# Reshaping an antibody against an iron-sulfur cluster biosynthesis protein

The target was an iron-sulfur cluster biosynthesis family protein from Bacillaceae, possibly a single domain of it: MNIQITKSAFSELSNRSNTFLDNYLSLKYDIDGCGCVVSGVIHLVEVELTEIEESLVLAKSNLPNVKVVYERQYEWVYDDDMLIDYESKVNSFILKSSNQIFNPRMKFIQEG

The starting binder was an antibody Fv: VH: EVQLQQSGAELVRPGALVKLSCKASGFPLRASEIHWVKQRPEQGLELIGWILPLFDDLIYDPKFQDKASITADTSSNTAYLQLSSLTSEDTAVYYCARQKSVTNFYWGQGTTLTVSS VL: DIKMTQSPSSMSASLGESVTITCKASRDIENFLSWYQQKPWKSPKTLIYYTNKLKDGVPSRFSGSGSGQDYSLTISSLESDDTATYYCLQGLTVPYTFGSGTKLELK

Here is the predicted structure of the unmutated complex.
Amino acid sequence: MNIQITKSAFSELSNRSNTFLDNYLSLKYDIDGCGCVVSGVIHLVEVELTEIEESLVLAKSNLPNVKVVYERQYEWVYDDDMLIDYESKVNSFILKSSNQIFNPRMKFIQEG
Amino acid sequence: EVQLQQSGAELVRPGALVKLSCKASGFPLRASEIHWVKQRPEQGLELIGWILPLFDDLIYDPKFQDKASITADTSSNTAYLQLSSLTSEDTAVYYCARQKSVTNFYWGQGTTLTVSS
Amino acid sequence: DIKMTQSPSSMSASLGESVTITCKASRDIENFLSWYQQKPWKSPKTLIYYTNKLKDGVPSRFSGSGSGQDYSLTISSLESDDTATYYCLQGLTVPYTFGSGTKLELK
Repeated sequence: MNIQITKSAFSELSNRSNTFLDNYLSLKYDIDGCGCVVSGVIHLVEVELTEIEESLVLAKSNLPNVKVVYERQYEWVYDDDMLIDYESKVNSFILKSSNQIFNPRMKFIQEG
Repeated sequence: EVQLQQSGAELVRPGALVKLSCKASGFPLRASEIHWVKQRPEQGLELIGWILPLFDDLIYDPKFQDKASITADTSSNTAYLQLSSLTSEDTAVYYCARQKSVTNFYWGQGTTLTVSS
Repeated sequence: DIKMTQSPSSMSASLGESVTITCKASRDIENFLSWYQQKPWKSPKTLIYYTNKLKDGVPSRFSGSGSGQDYSLTISSLESDDTATYYCLQGLTVPYTFGSGTKLELK
């Protein structure tokens, strides 16, 4: 997976977290309520170094200082070329590719 | 506490091979970028490359791709720099460094390598 | 590769003076620039990262500024402990590249 992080997304991450560059950003695919794997919701989660597991895959980021991981078992969810953007009008991150929008209101969650 | 403890000074002959070590404590090396930097007295600092062990992410500056081999042993929390076909140009101090954030590095104490016939 | 042009290569200054060291990148590095201090026989120490963020424990008389291709380190009210070589480092693209260094000596 290649992942592009826009300047607006980087700026907003920096505003919300003083630590995300020390840690990992994880795309976490949450299978909500129904138990149906094709209807999950993706969250952006800040994860500490001690919590990084071999079940995660490192994405190739446009910003080498920003480490992004995703769950190996859910690699089929994503496209090869992904983008994380931020829309200030709705105060939300956006996860998309050239083909589709994966989450137009992606939450950023900090694990302490 | 976070520390990088490097191996002791080396005096070696031209054409030899040497392996330098960098033991990390206070953080998991397996999830961390460990960089190697060369410093000659008159030439400043040069990045050799880095490793991110858990993901097998290994990068070299092209100048060092045929000179250097970077490895890690996650069970001992130790990174290694191997230098081959040594010449007088390889005489330098070699640092390992952990990248913490946007080019904010924590450095080991350095290992002096002297290549002398 | 991004080339970092650091100047001056050396300078002398008196206690209490203010000095400025500059780095110019061969292209826009989007504020991914840090400054290091290295004293003789010691490993480098981070002073400033991400252009103007002061590392904890570094005196406030050190400051960084810049954007795009042009960045500077300013040391105000020089002290004898500031005798060192200073390096910039770009961290936008691999391989990361250092400036050639600026040796600062006090008169």

The target site combined a helical patch (K7, F10, L21, D22), a loop carrying L63, P64, N65 and K67, and a hydrophobic patch (Y24, I52, L58, V69) bordered by acidic E53 and E54. Numbering is sequential along each chain, and residues without a heavy-chain or light-chain label belong to the target.

Every structure and binding effect here was a computed estimate, plausible but never measured.

## Heavy-chain A31I

With heavy-chain A31I adopted, the target was predicted to be held more weakly than by the starting design. In CDR-H1, isoleucine kept alanine's contact with L49 but lost its backbone hydrogen bond to Y24. Nearby contacts also shifted, leaving no clear cause.

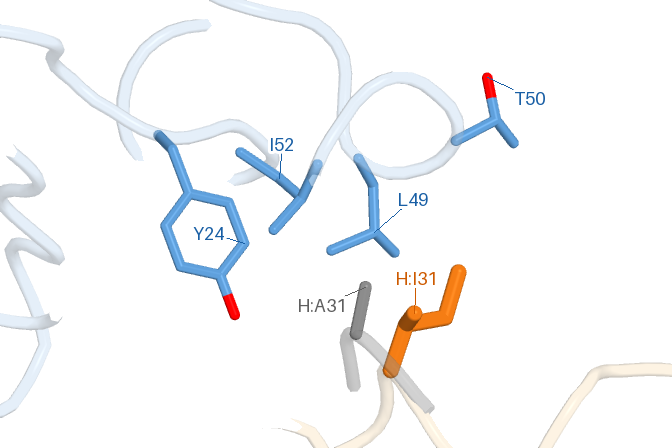
Heavy-chain A31I near target Y24 and L49, with the old side chain gray, the new one orange and target residues blue. Dashes in these pictures mark polar contacts in a single prediction; the description keeps to bonds found in a majority of the models.

## Heavy-chain S101A, light-chain E30R and Y50G

Swapping in heavy-chain S101A with light-chain E30R and Y50G gave a far weaker predicted binder. The serine had rested against L21 and the tyrosine against F10, while the glutamate grazed K7. No reliable pose emerged, so lost packing and repulsion from K7 were only possible explanations.

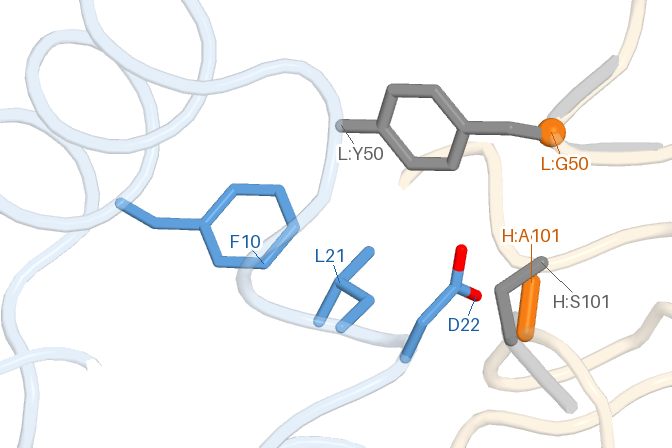
Heavy-chain S101A and light-chain Y50G laid onto the earlier pose, near target F10, L21 and D22.

## Heavy-chain R30P, F55L and T103P

Heavy-chain R30P, F55L and T103P together were modelled as strongly affinity-reducing. The arginine had hydrogen-bonded to the I52 backbone, the phenylalanine had covered the hydrophobic patch, and the threonine had brushed N65. The variant could not be placed confidently, perhaps because the prolines distorted their loops.

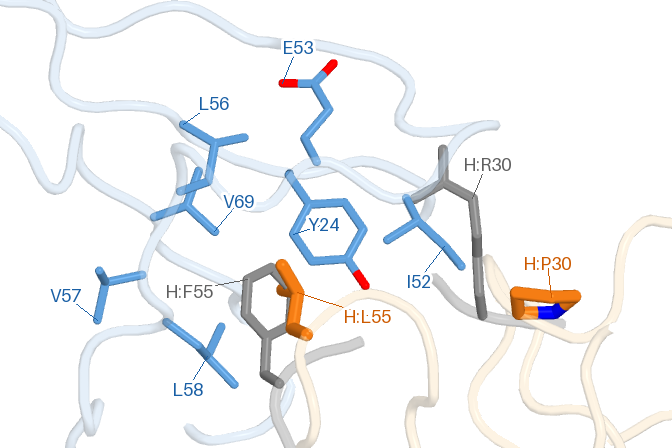
Heavy-chain F55L and R30P near target Y24, I52 and L58.

## Heavy-chain R30P and L52G, light-chain Y50F

Affinity with heavy-chain R30P and L52G plus light-chain Y50F was estimated to be far below the starting design's. These removed the arginine bonded to I52, a leucine skimming Y24, and the hydroxyl of the ring against F10. Without a dependable pose, their effects could not be separated.

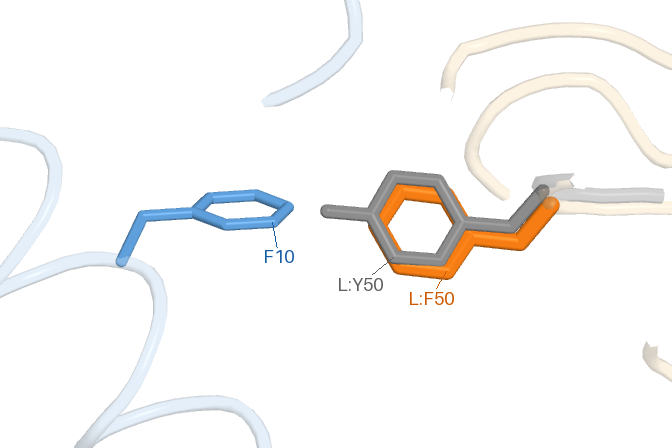
Light-chain Y50F laid onto the earlier pose, near target F10.

## Light-chain N52S, G91S and L92F

Next came light-chain N52S, G91S and L92F, which greatly improved predicted binding. In CDR-L3, serine kept glycine's backbone hydrogen bond to N65 and bonded through its side chain too. Phenylalanine packed against L63, which leucine had hardly reached, while light-chain position 52 stayed off the interface.

A closer fit to the target loop probably helped, though no substitution was tested alone. This variant became the current lead.

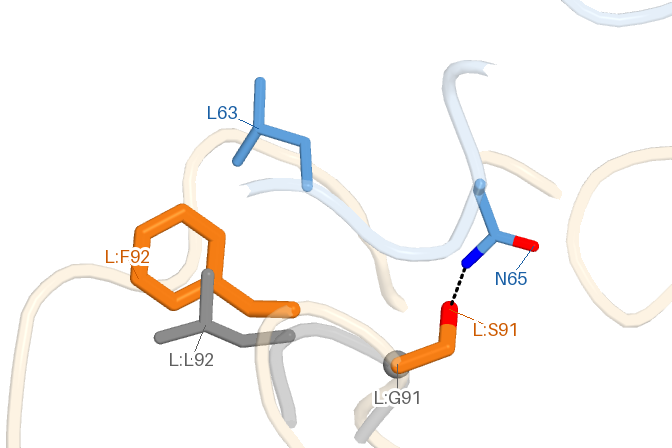
Light-chain L92F and G91S near target L63 and N65.

## Heavy-chain R30G and T103V, light-chain K53R

Adopting heavy-chain R30G and T103V with light-chain K53R was expected to loosen the current lead's hold. Glycine gave up a salt bridge to E54, and the new arginine lost lysine's hydrogen bond to the N18 backbone. Valine, like threonine, only grazed N65, so the polar losses seemed the likelier cause.

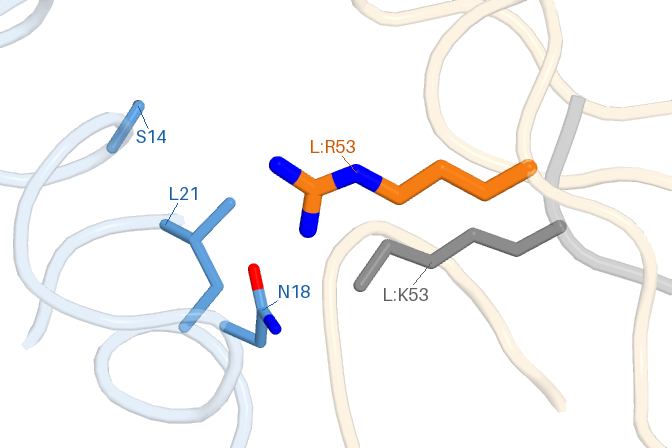
Light-chain K53R near target S14, N18 and L21.

## Light-chain D28N, F32Y and Y50F

With light-chain D28N, F32Y and Y50F swapped in, the binder ended up far weaker in the prediction. Neutral asparagine lost the salt bridge to K7, the new tyrosine traded F10 for L63, and the new phenylalanine let go of F10 and L21. The light chain had apparently slipped from the helical patch.

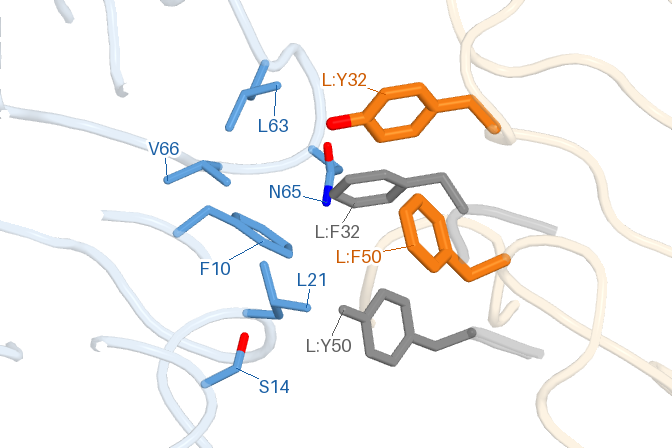
Light-chain F32Y and Y50F near target F10, L21, L63 and N65.

## Heavy-chain L52F and F55R, light-chain Y96A

Heavy-chain L52F and F55R with light-chain Y96A amounted to a large computed loss of affinity. No trustworthy pose was found. Arginine plausibly suited the hydrophobic patch poorly, and alanine lacked the ring and hydroxyl with which tyrosine had engaged P64 and N65. The replaced leucine had made only glancing contact.

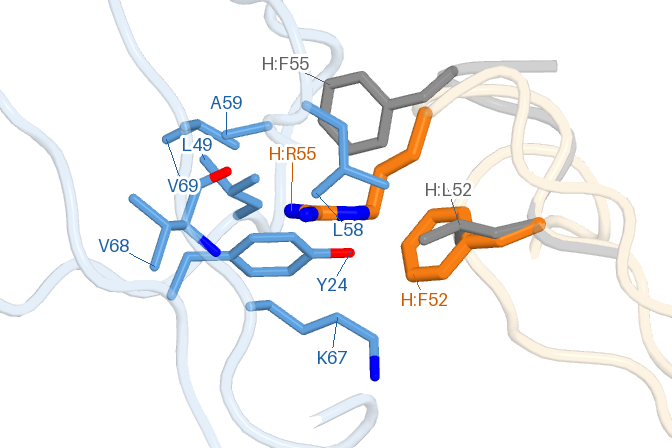
Heavy-chain F55R and L52F laid onto the earlier pose, near target Y24, L58 and V69.

## Heavy-chain S101A, light-chain D28K and V94I

Estimated affinity for heavy-chain S101A with light-chain D28K and V94I was lower than the current lead's. Serine had hydrogen-bonded to D22 and the L21 backbone, whereas alanine held D22 only through its own backbone. The charge reversal broke the K7 salt bridge. Isoleucine's new packing against P64 apparently did not compensate.

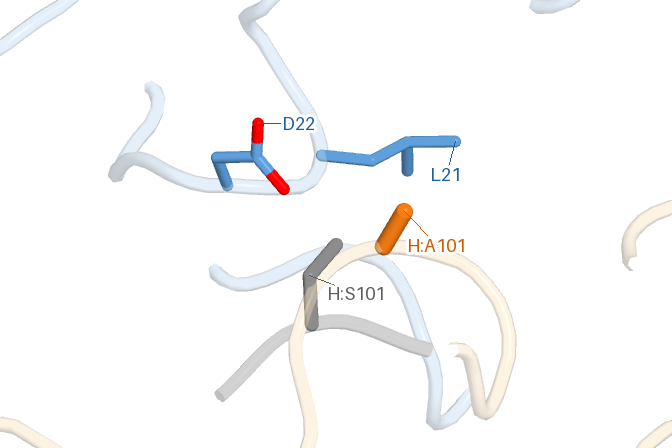
Heavy-chain S101A near target L21 and D22.

## Heavy-chain L52F

Taken alone, heavy-chain L52F improved predicted binding. In CDR-H2, leucine had merely skimmed Y24 and L58, while phenylalanine settled against Y24, probably through its longer reach. This suggested that its companions had caused the earlier loss. The variant became the current lead.

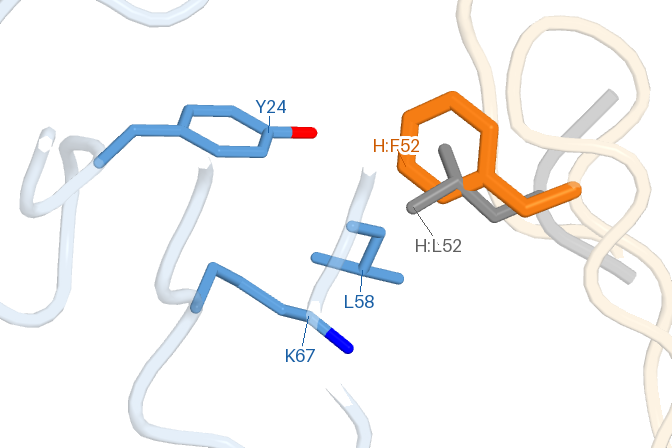
Heavy-chain L52F near target Y24, L58 and K67.

## Heavy-chain E33Q and L54Q, light-chain F92Y

With heavy-chain E33Q and L54Q and light-chain F92Y in place, the target was predicted to be held far more weakly. Heavy-chain Q33 reduced a salt bridge with K67 to a hydrogen bond. Heavy-chain Q54 bonded to the I52 backbone but left E54, and light-chain Y92 still met L63. The lost charge pairing was a plausible contributor.

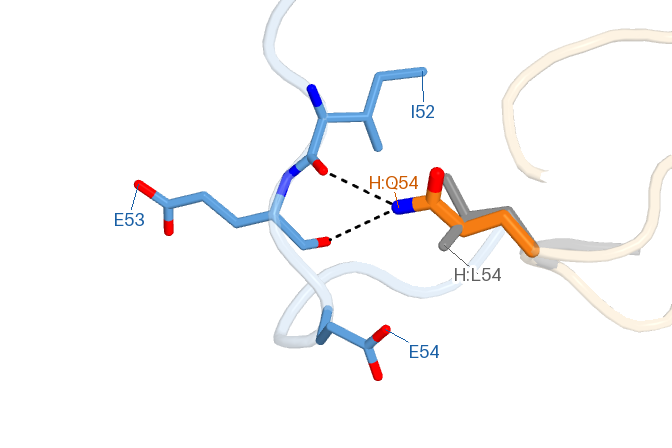
Heavy-chain L54Q near target I52, E53 and E54.

## Heavy-chain L54R, light-chain E30L and T51A

Introducing heavy-chain L54R with light-chain E30L and T51A produced a stronger predicted binder. Where leucine had lain against I52 and E54, arginine formed a salt bridge with E54 and hydrogen-bonded to the backbones of E53, E54 and L56, a natural match for an acidic loop.

Light-chain L30 exchanged a K7 salt bridge for packing against K7 and F10, and light-chain A51 made no lasting contact. Credit could not be divided, and all three entered the current lead.

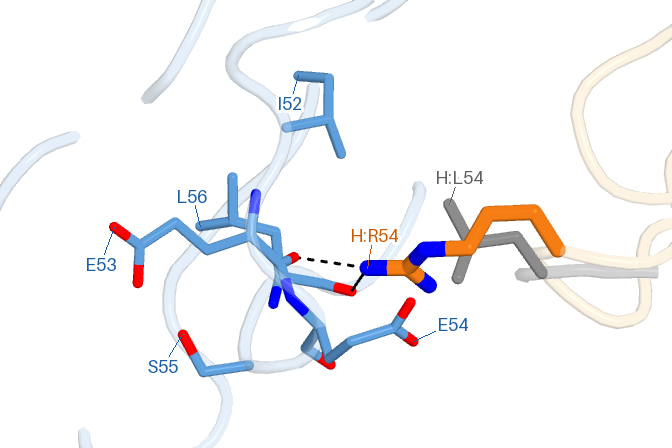
Heavy-chain L54R near target E53, E54 and L56.

## Heavy-chain F55L and V102A, light-chain Y50P

Heavy-chain F55L and V102A with light-chain Y50P were modelled as sharply affinity-reducing. Leucine reached the same hydrophobic residues as phenylalanine, but alanine lost valine's contact with N65, and proline scarcely reached L21, where tyrosine had rested. The smaller side chains probably filled the interface less well.

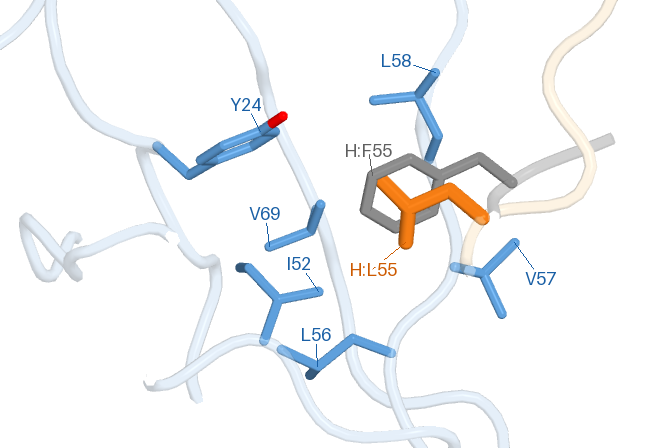
Heavy-chain F55L near target Y24, I52, L58 and V69.

## Heavy-chain T103S

The heavy-chain T103S variant's estimated affinity was close to the current lead's. Both side chains only brushed N65 from CDR-H3, so threonine's methyl group seemed to matter little. The substitution was not kept.

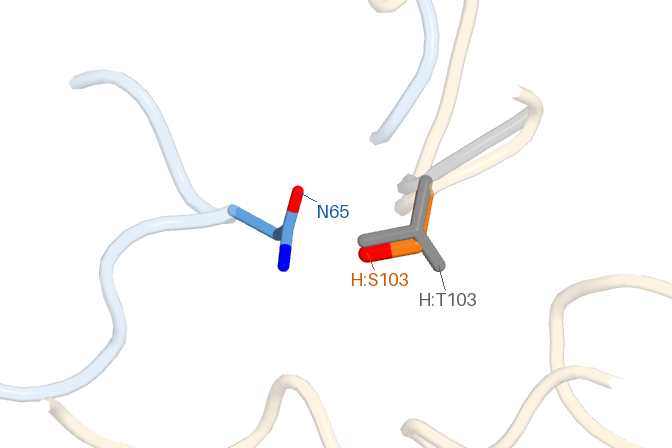
Heavy-chain T103S near target N65.

## Heavy-chain A31L and F105Y, light-chain T93A

Next came heavy-chain A31L and F105Y with light-chain T93A, which left predicted binding about the same. Leucine just reached L49, the aromatic position stayed off the target, and alanine kept a faint contact with P64. These positions appeared peripheral, and the current lead stood.

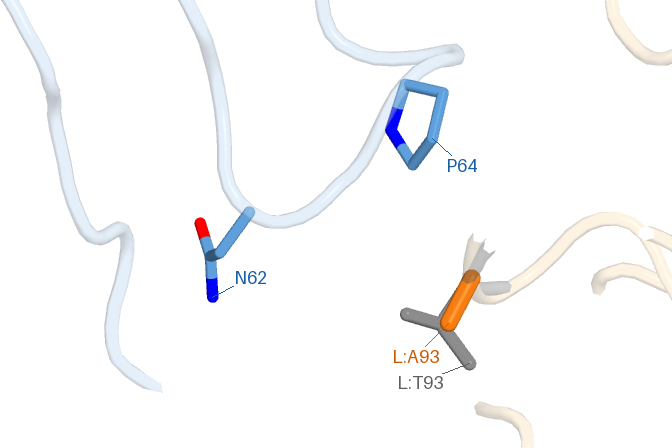
Light-chain T93A near target N62 and P64.

## Light-chain F32Y

Adopting light-chain F32Y was predicted to weaken the hold on the target greatly. This CDR-L1 phenylalanine had nestled among F10, L21 and N65, and the variant had no convincing pose. The added hydroxyl may have been too bulky or polar there, consistent with the earlier variant that carried it.

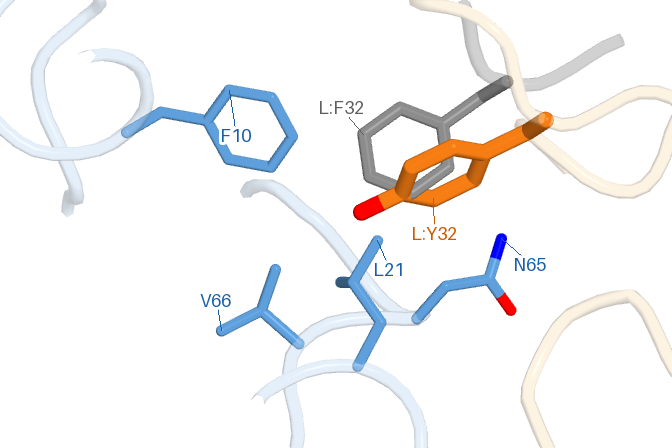
Light-chain F32Y near target F10, L21 and N65.

## Heavy-chain F52V, light-chain D28Y and Y96W

Swapping in heavy-chain F52V with light-chain D28Y and Y96W left a far weaker predicted binder. Valine met L49, whereas phenylalanine had by then only grazed Y24. The K7 salt bridge vanished, and tryptophan lost tyrosine's P64 packing and N65 hydrogen bond. Heavy-chain Q99 also lost its bond to N65, suggesting a disturbed fit around that loop.

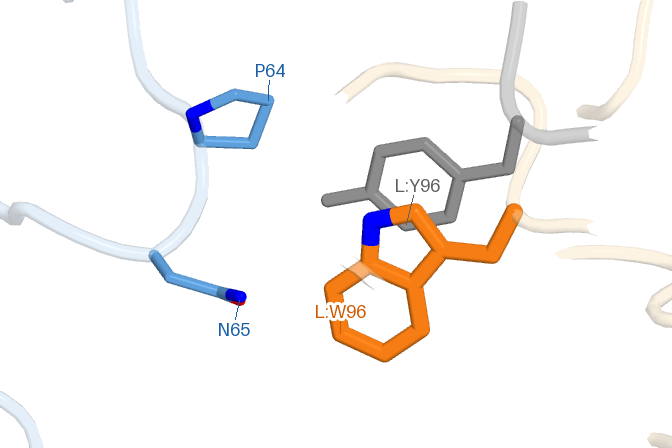
Light-chain Y96W near target P64 and N65.

## The resulting design

The best design carried heavy-chain L52F and L54R with light-chain E30L, T51A, N52S, G91S and L92F. It was predicted to bind far better than the start, with a confidently modelled interface.

Its sequence was: VH: EVQLQQSGAELVRPGALVKLSCKASGFPLRASEIHWVKQRPEQGLELIGWIFPRFDDLIYDPKFQDKASITADTSSNTAYLQLSSLTSEDTAVYYCARQKSVTNFYWGQGTTLTVSS VL: DIKMTQSPSSMSASLGESVTITCKASRDILNFLSWYQQKPWKSPKTLIYYASKLKDGVPSRFSGSGSGQDYSLTISSLESDDTATYYCLQSFTVPYTFGSGTKLELK

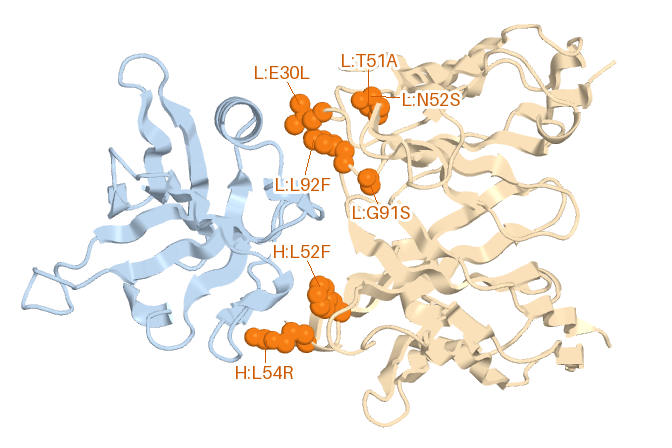
The final complex, with the target pale blue, the binder pale orange and side chains that differ from the start as orange spheres.

## What this target wants from a binder

Around the target's N65, the predictions favored hydrogen-bonding partners (light-chain S91 and Y96, heavy-chain Q99), with aromatic rings against L63 and P64 (light-chain F92 and Y96, heavy-chain W50). Over F10 and L21 they favored hydrophobic cover from light-chain L30, F32 and Y50 and heavy-chain V102. Near Y24 they favored phenylalanines at heavy-chain positions 52 and 55.

The favored design also matched the target's charges: heavy-chain R30 and R54 with E54, heavy-chain E33 with K67, and light-chain D28 with K7, while heavy-chain S101 hydrogen-bonded to D22.

The clearest thing to avoid was tyrosine at light-chain position 32, followed by isoleucine at heavy-chain position 31. The predictions also disfavored new loop prolines, smaller side chains in place of the contacting aromatics, and loss of the acids at light-chain 28 or heavy-chain 33, although those changes were only tried in combinations.